Biochemist: The target is an NAD-dependent epimerase/dehydratase family protein from Brevibacillus, and the site spans helices, strands and loops. The binder is a nanobody.

Target sequence: MGFRQDLLPIQTKFMRELHINHIIVRFGPVYGKNSNGLWDKRTSAMMQQLGEGKEMVRTSNLYKSFIHVEDLAAALHELVDSEYTGTIHLGPSEKESYYSFHWKMAGMLGLNQELIKDNQLAPDEARKLGIPLDTSLDTTIARRMLTRSFRQTSR

Starting nanobody: QVQLVESGGGSVQAGGSLRLSCAASGSVGSISAVGWFRQAPGKEREGVAALIIDIERPYYADSVKGRFTVSLDNAKNTVYLQMNSLKPEDTALYYCAALKGKITDLLSPEDYDYWGQGTQVTVSA

The predicted pose of the binder on its target:
Amino acid sequence: MGFRQDLLPIQTKFMRELHINHIIVRFGPVYGKNSNGLWDKRTSAMMQQLGEGKEMVRTSNLYKSFIHVEDLAAALHELVDSEYTGTIHLGPSEKESYYSFHWKMAGMLGLNQELIKDNQLAPDEARKLGIPLDTSLDTTIARRMLTRSFRQTSR
Amino acid sequence: QVQLVESGGGSVQAGGSLRLSCAASGSVGSISAVGWFRQAPGKEREGVAALIIDIERPYYADSVKGRFTVSLDNAKNTVYLQMNSLKPEDTALYYCAALKGKITDLLSPEDYDYWGQGTQVTVSA
Repeated sequence: MGFRQDLLPIQTKFMRELHINHIIVRFGPVYGKNSNGLWDKRTSAMMQQLGEGKEMVRTSNLYKSFIHVEDLAAALHELVDSEYTGTIHLGPSEKESYYSFHWKMAGMLGLNQELIKDNQLAPDEARKLGIPLDTSLDTTIARRMLTRSFRQTSR
Repeated sequence: QVQLVESGGGSVQAGGSLRLSCAASGSVGSISAVGWFRQAPGKEREGVAALIIDIERPYYADSVKGRFTVSLDNAKNTVYLQMNSLKPEDTALYYCAALKGKITDLLSPEDYDYWGQGTQVTVSA
């Protein structure tokens, strides 16, 4: 069963939440292919623009814990069988900006990384808009109690 | 080299709804944000709503919060402004605009690089 992205009554502003028994599971943006082999929306948009030789911009000072869909699914299966209760954060140990994440993804996919240009959200404007610049997650508990690892985008 | 074309304007009675579209073409991947602005006769152009493209985060002027919604269709390179519970004071020429570069003030028209021609919204009492 795939996980739904429609749990809007839970804190969806800067992260996603799932409630499984007595566990509150929090994670960042999910990426990867669905069962039909189609990439997530952001990756697909990047592939289209870069494949046409067009530049695109990604924000370099907004940080998240990007989690691969297969790693998320595997971790959730393990949690369902565990005795854990409380809140747990899932994702890789190192944060990524939208820029660094997509730059690395482009490289992994054999696309021209140099077409991805960085941009910034001014800190004063972010504060005015209520946008925290760093919403990456501390995944220490998950790393200690689960056997699953979370892939990190590599250079 | 971004072109913007608005559509969806028209006349509606107070309490009604309209959906504006902003279709973008050209170097659309370089756009950092899309903003919606409006100008009533005799008034200065004011920011209504905006969307930060890569994170799909909307922002709204206080006067439209809860009534207007911005959304993005990446496949069509189109940003929508859904306007609900319209009031006569929403009557204006509505523009979409695209910002290239650093985001400093989402609702400041001076920060936007590309502009559409505008679409009229008229709300009768």

Structural biologist: Every structure here is computed rather than measured, as is every gain, loss or tie. Numbering runs sequentially along each chain, not by an antibody scheme. Each step is compared with the working design, the best so far.

Biochemist: The starting nanobody has no reliable placement on the target, so its contacts are unknown. What's the predicted verdict on G29Q in CDR1 with K102G in CDR3?

Structural biologist: Unfavourable, with weaker predicted binding. The variant can't be placed reliably either, so contacts offer no explanation. Both edits are dropped.

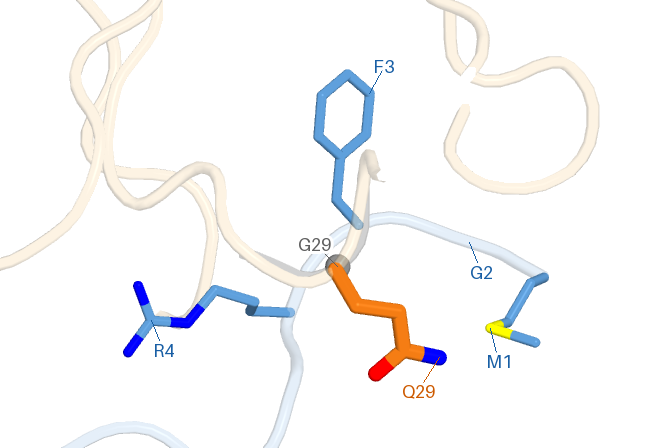
G29Q near target Met1, Gly2, Phe3 and Arg4, with the old binder overlaid on the new pose, the old side chain gray, the new orange and target residues blue. Here and below, any dashes link polar atoms that lie close in one sampled model; the text counts only contacts that most of the models share.

Biochemist: I103N makes a hydrophobic CDR3 residue, also without known partners, polar. Is modelled binding tightened or loosened?

Structural biologist: Loosened, by the look of the prediction. There is still no trustworthy complex to interpret, and Ile103 stays.

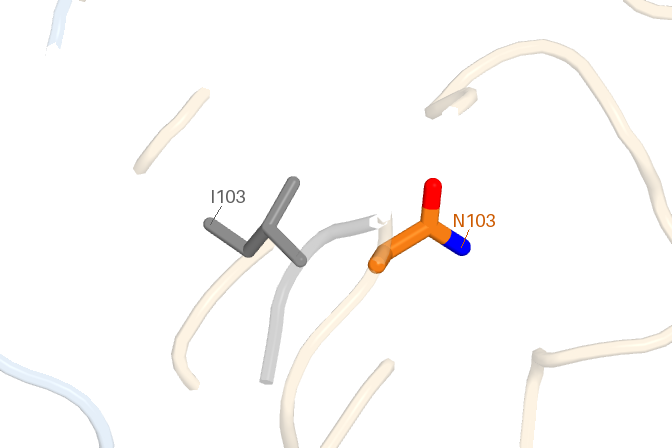
I103N, with the old binder overlaid on the new pose.

Biochemist: Is K102P, which removes a charge and constrains the CDR3 backbone, bad news for predicted binding?

Structural biologist: Yes, predicted binding suffers. The placement remains uncertain, so the cause is unclear. Lys102 stays.

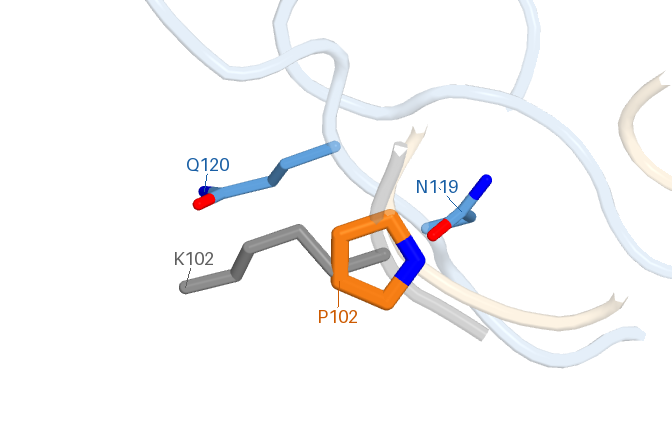
K102P with target Asn119 and Gln120.

Biochemist: D105N turns a CDR3 acid with no assigned contacts into a neutral amide. Is this variant predicted to be the better binder?

Structural biologist: Yes, predicted far better, and it becomes the working design. The nanobody now takes a definite position, with its Asn105 grazing target Glu125 and Lys128. Such light contact hardly explains so large a gain; removing a negative charge near Glu125 may relieve repulsion.

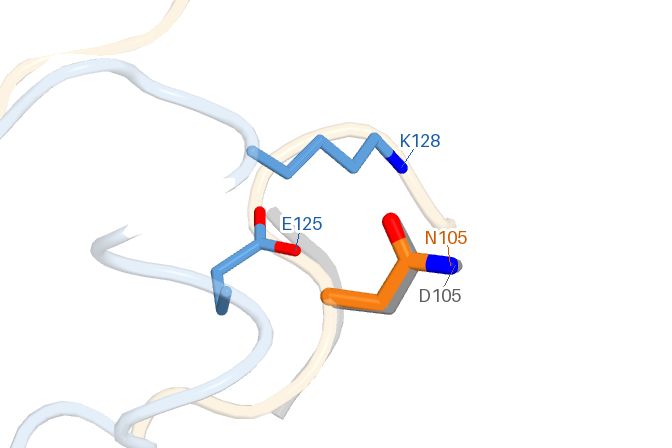
D105N with target Glu125 and Lys128.

Biochemist: In that complex, the backbone of binder Gly29 hydrogen-bonds to target Gln49 and the Val57 backbone. In CDR3, the Gly101 backbone bonds to target Asn119. Does G29R with G101S lose or gain predicted affinity?

Structural biologist: It loses a great deal of predicted affinity, along with any dependable placement, so both glycines stay. Glycine permits close approaches and unusual backbone angles, which might matter at either position, but the edits can't be separated.

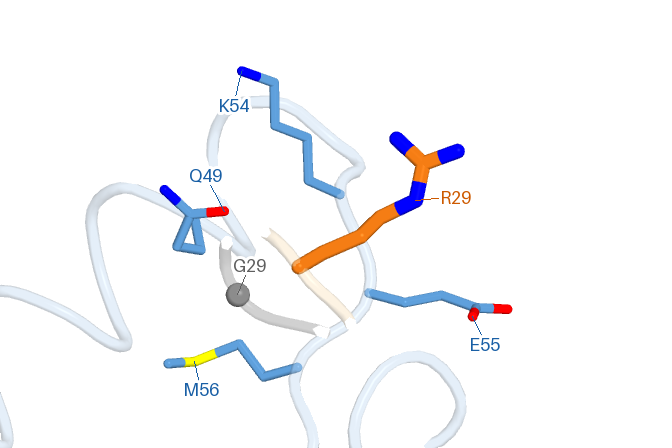
G29R overlaid on the earlier pose, with target Gln49, Lys54, Glu55 and Met56.

Biochemist: Ile52 in CDR2 rests against target Leu121, and binder Gly101 has its bond to target Asn119. What's the verdict on I52T with G101R?

Structural biologist: Unfavourable, with much weaker predicted binding and no settled complex. Neither edit is kept. Both variants replacing Gly101 fare badly, suggesting that the loop needs glycine there, though losing isoleucine's hydrophobic packing could also contribute.

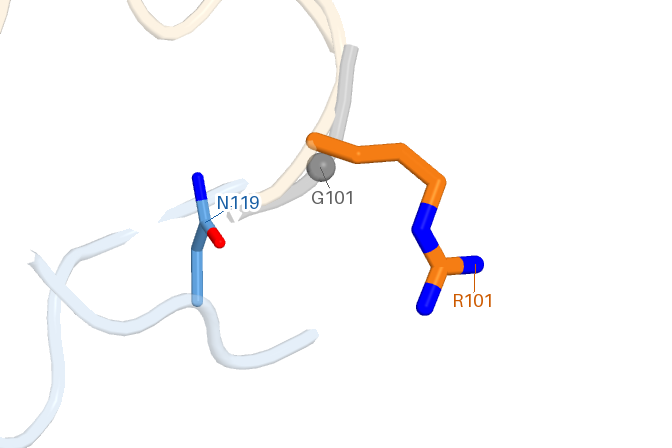
G101R with target Asn119.

Biochemist: In CDR1, Val28 only brushes target Gln49, and Ala33 has no consistent partner. With V28I and A33I, is modelled binding tightened or loosened?

Structural biologist: Loosened in the prediction, so both are dropped. Binder Ile28 packs against target Gln49, and binder Asn74 meets target Ala45. But binder Ile52 leaves target Leu121, and binder Lys102 loses its hold on target Asn119 and Gln120. The added bulk may shift the nanobody, trading away more useful contacts.

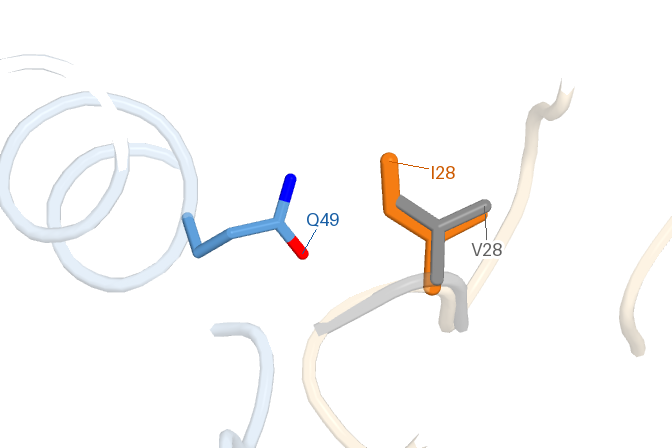
V28I with target Gln49.

Biochemist: Arg57 in CDR2 lies against target Phe14, close to the like charge of target Lys13. Is R57Y bad news?

Structural biologist: No, it's neutral news: predicted binding is about the same, and Arg57 stays. The tyrosine contacts target Phe14 and Ile131 and hydrogen-bonds to the Leu129 backbone. Why that and the removal of the charge bring no gain isn't evident.

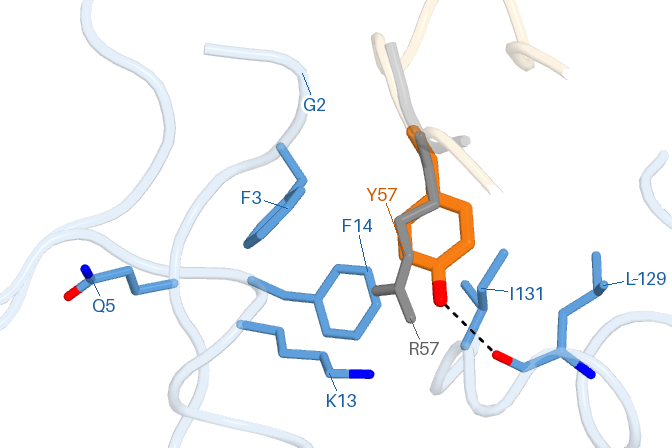
R57Y with target residues including Lys13, Phe14, Leu129 and Ile131.

Biochemist: Asp54 in CDR2 bonds through its backbone to target Arg42, lies against Arg58, and hydrogen-bonds to the side chain and backbone of target Thr59. Is D54I, together with R57Y beside target Phe14, predicted to bind better?

Structural biologist: No, predicted far worse, with no reliable placement, and the pair is discarded. Since R57Y alone is neutral, D54I is the likely cause. Isoleucine can neither make aspartate's side-chain hydrogen bonds nor complement the nearby target arginines.

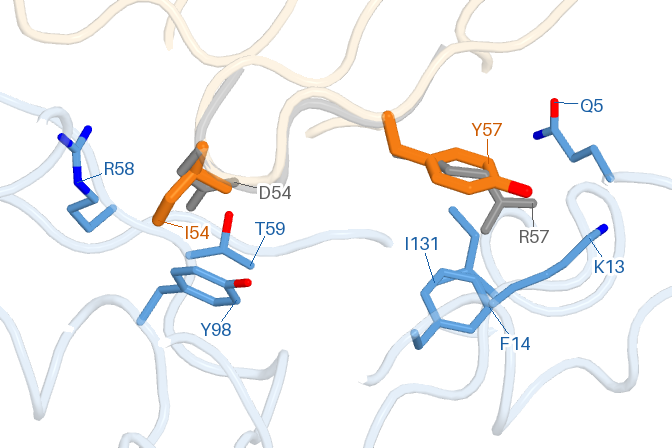
D54I and R57Y overlaid on the earlier pose, with target residues including Lys13, Phe14, Arg58 and Thr59.

Biochemist: Glu56 in CDR2 just skims target Lys41 and Arg42. Does E56D lose or gain predicted affinity?

Structural biologist: It gains predicted affinity and joins the working design. Asp56 keeps the charge on a shorter side chain but has no persistent target partner, so the contacts don't explain the improvement.

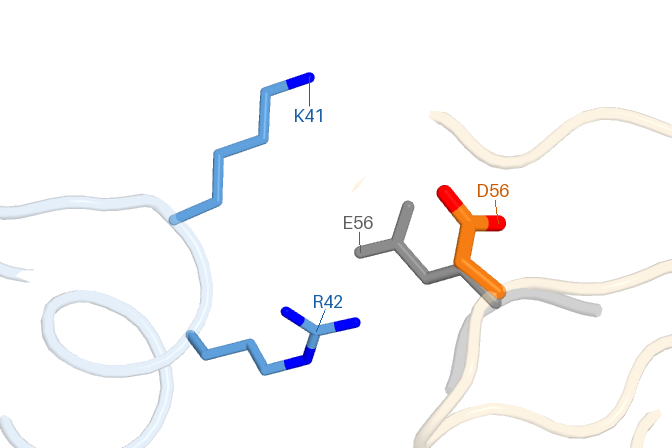
E56D with target Lys41 and Arg42.

Biochemist: Binder Arg57 now leans on target Lys13 and Phe14. Binder Ile103 pairs backbone to backbone with target Gln120 and Ala122 while packing against Leu121. What's the verdict on R57Y with I103N?

Structural biologist: Unfavourable, with far weaker predicted binding, so neither is kept. Tyr57 adds contacts with target Ile131 and the Leu129 backbone, and binder Asn74 meets target Ala45. But Asn103 merely rests on target Ala122, without the backbone pairing. Binder Lys102 lets go of target Asn119 and Gln120, and binder Tyr59 leaves target Ile131. R57Y is neutral in the earlier background, so I suspect I103N: hydrophobic packing may hold CDR3 in register for its backbone bonds.

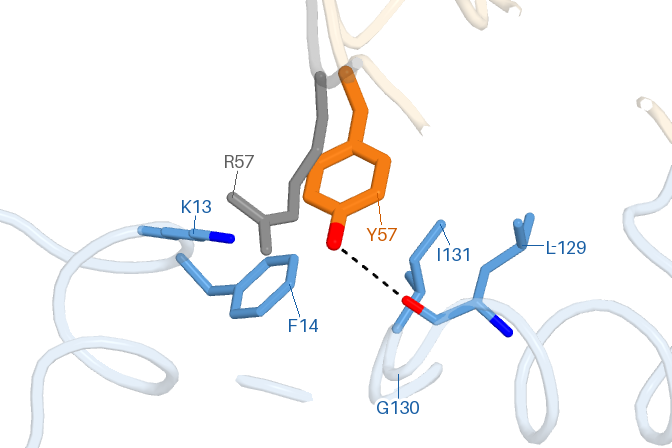
R57Y with target Lys13, Phe14, Leu129, Gly130 and Ile131.

Biochemist: Pro109 in CDR3 makes no lasting contact with the target. Is P109A bad news?

Structural biologist: No, predicted binding is about level. Alanine finds no steady partner either, and proline's rigidity seems to matter little here. The working design keeps Pro109.

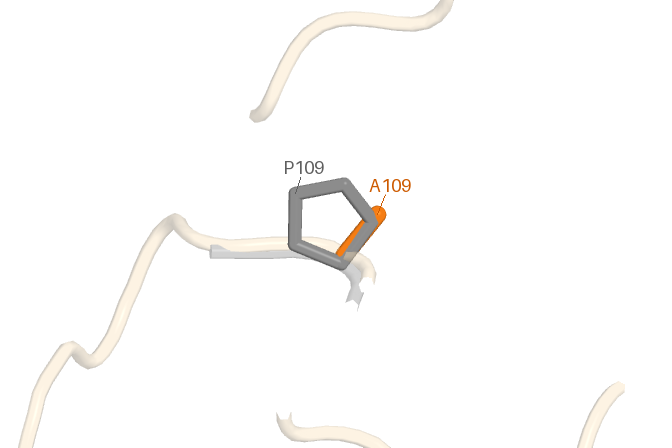
P109A in the nanobody.

Biochemist: Ser32 in CDR1 lightly touches target Val57 and Asn119, while binder Asp54 engages target Arg42, Arg58 and Thr59. Is S32Y with D54L predicted to be the better binder?

Structural biologist: No, predicted far worse, and both are dropped. The complex becomes uncertain. Leucine is near aspartate in size but lacks its polar chemistry, a plausible cause, although the bulky tyrosine may interfere too.

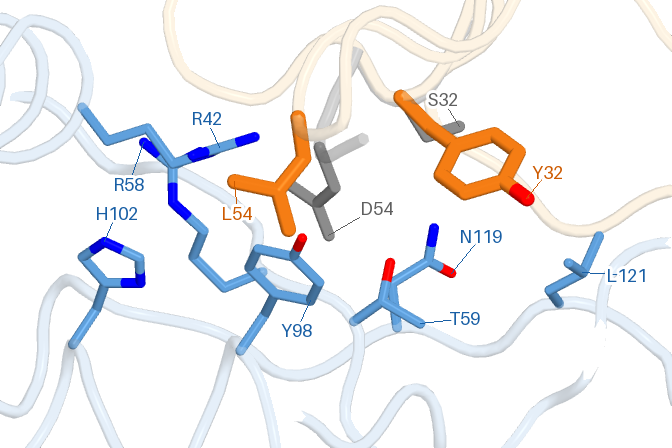
D54L and S32Y overlaid on the earlier pose, with target residues including Arg42, Arg58, Thr59 and Asn119.

Biochemist: Take the same residues with the same partners, but polar replacements. With S32D and D54S, is modelled binding tightened or loosened?

Structural biologist: Greatly loosened in the prediction, again without a dependable placement, so neither stays. Every replacement of Asp54 accompanies a large loss, suggesting that its carboxylate matters, though none comes alone.

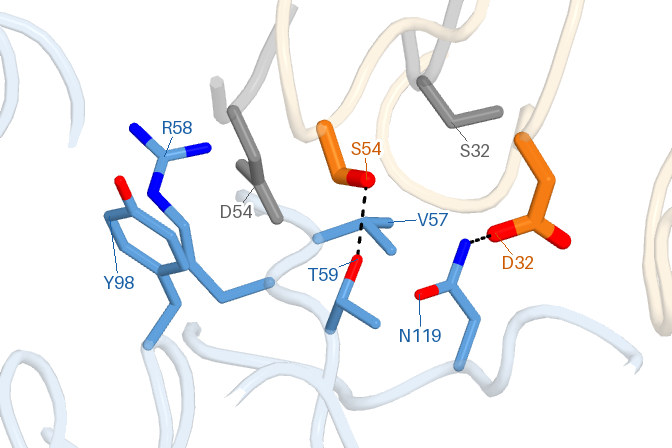
D54S and S32D with target Val57, Arg58, Thr59, Tyr98 and Asn119.

Biochemist: Binder Gly29 has its backbone bonds to target Gln49 and Val57, and binder Asn105 grazes target Glu125. Does G29L with N105R lose or gain predicted affinity?

Structural biologist: It gains predicted affinity, and both edits carry forward. Leu29 keeps the bond to target Val57 and packs against Gln49 and Met56, while Arg105 still only brushes Glu125. Binder Ser27 gains a hydrogen bond to target Gln49, and binder Asp54 a salt bridge with target Arg42. Leucine's packing or arginine's complementary charge could be responsible. Either way, position 29 needn't be glycine.

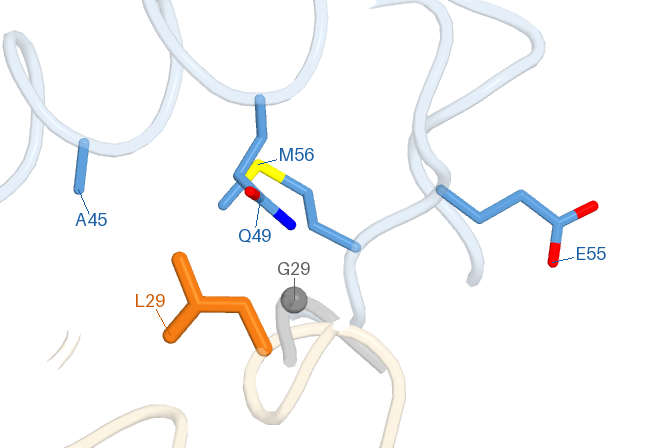
G29L with target Ala45, Gln49, Glu55 and Met56.

Biochemist: Tyr59 in CDR2 sits against target Leu129 and Ile131. Binder Lys102 bonds through its backbone to target Asn119 and lies along Gln120 and Ala122. What's the verdict on Y59H with K102S?

Structural biologist: Favourable: predicted binding improves, and both are kept. His59 retains only the contact with target Leu129, while Ser102 rests on target Gln120 and hydrogen-bonds to its backbone. A small hydroxyl may suit this loop better than a long lysine, but neither edit can be credited alone.

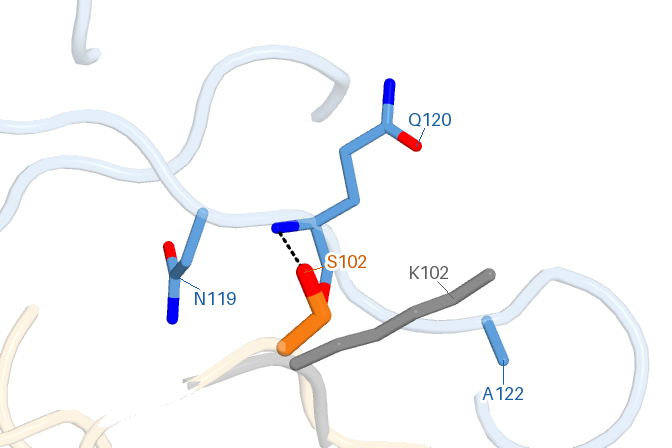
K102S with target Asn119, Gln120 and Ala122.

Biochemist: Which design is best overall?

Structural biologist: The one carrying G29L, E56D, Y59H, K102S and D105R, the last by way of asparagine. It has a confidently modelled interface and is predicted to bind far better than the start.

Final sequence: QVQLVESGGGSVQAGGSLRLSCAASGSVLSISAVGWFRQAPGKEREGVAALIIDIDRPHYADSVKGRFTVSLDNAKNTVYLQMNSLKPEDTALYYCAALKGSITRLLSPEDYDYWGQGTQVTVSA

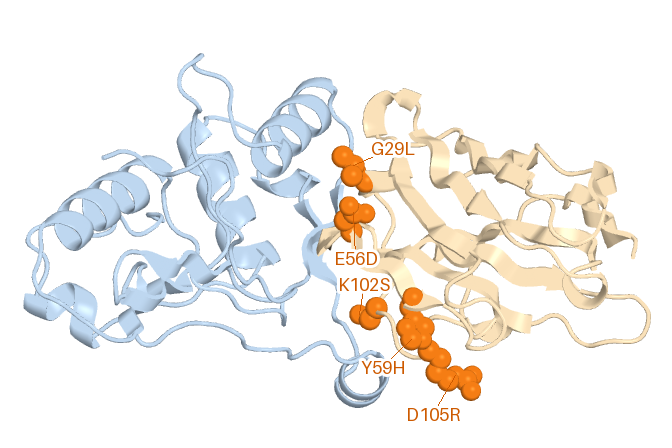
The whole final complex, with the target pale blue, the binder pale orange and side chains that differ from the start as orange spheres.

Biochemist: So what does this target want from a binder?

Structural biologist: In CDR2, the predictions favour aspartate at 54, hydrogen-bonded to target Thr59 and salt-bridged to Arg42 and Arg58. Packing surrounds it: binder Ile55 against target Leu62 and Tyr98, binder Arg57 against target Phe14 and Ile131, and binder His59 against target Leu129. At binder position 56, they prefer aspartate to glutamate.

They also favour backbone pairing supported by hydrophobic side chains. Binder Leu29 pairs with target Val57 while covering Met56, and binder Ile103 pairs with target Gln120 and Ala122 while covering Leu121. Nearby, binder Thr104 and Leu106 rest on target Ala122 and Leu129, respectively. The favoured CDR3 has glycine at 101, serine at 102 and a neutral or positive residue at 105, though much of that evidence comes from paired edits.

On the binder, the predictions argue against an acid at 105, a polar residue at 103, replacing Asp54 or Gly101, and enlarging 28 and 33 together.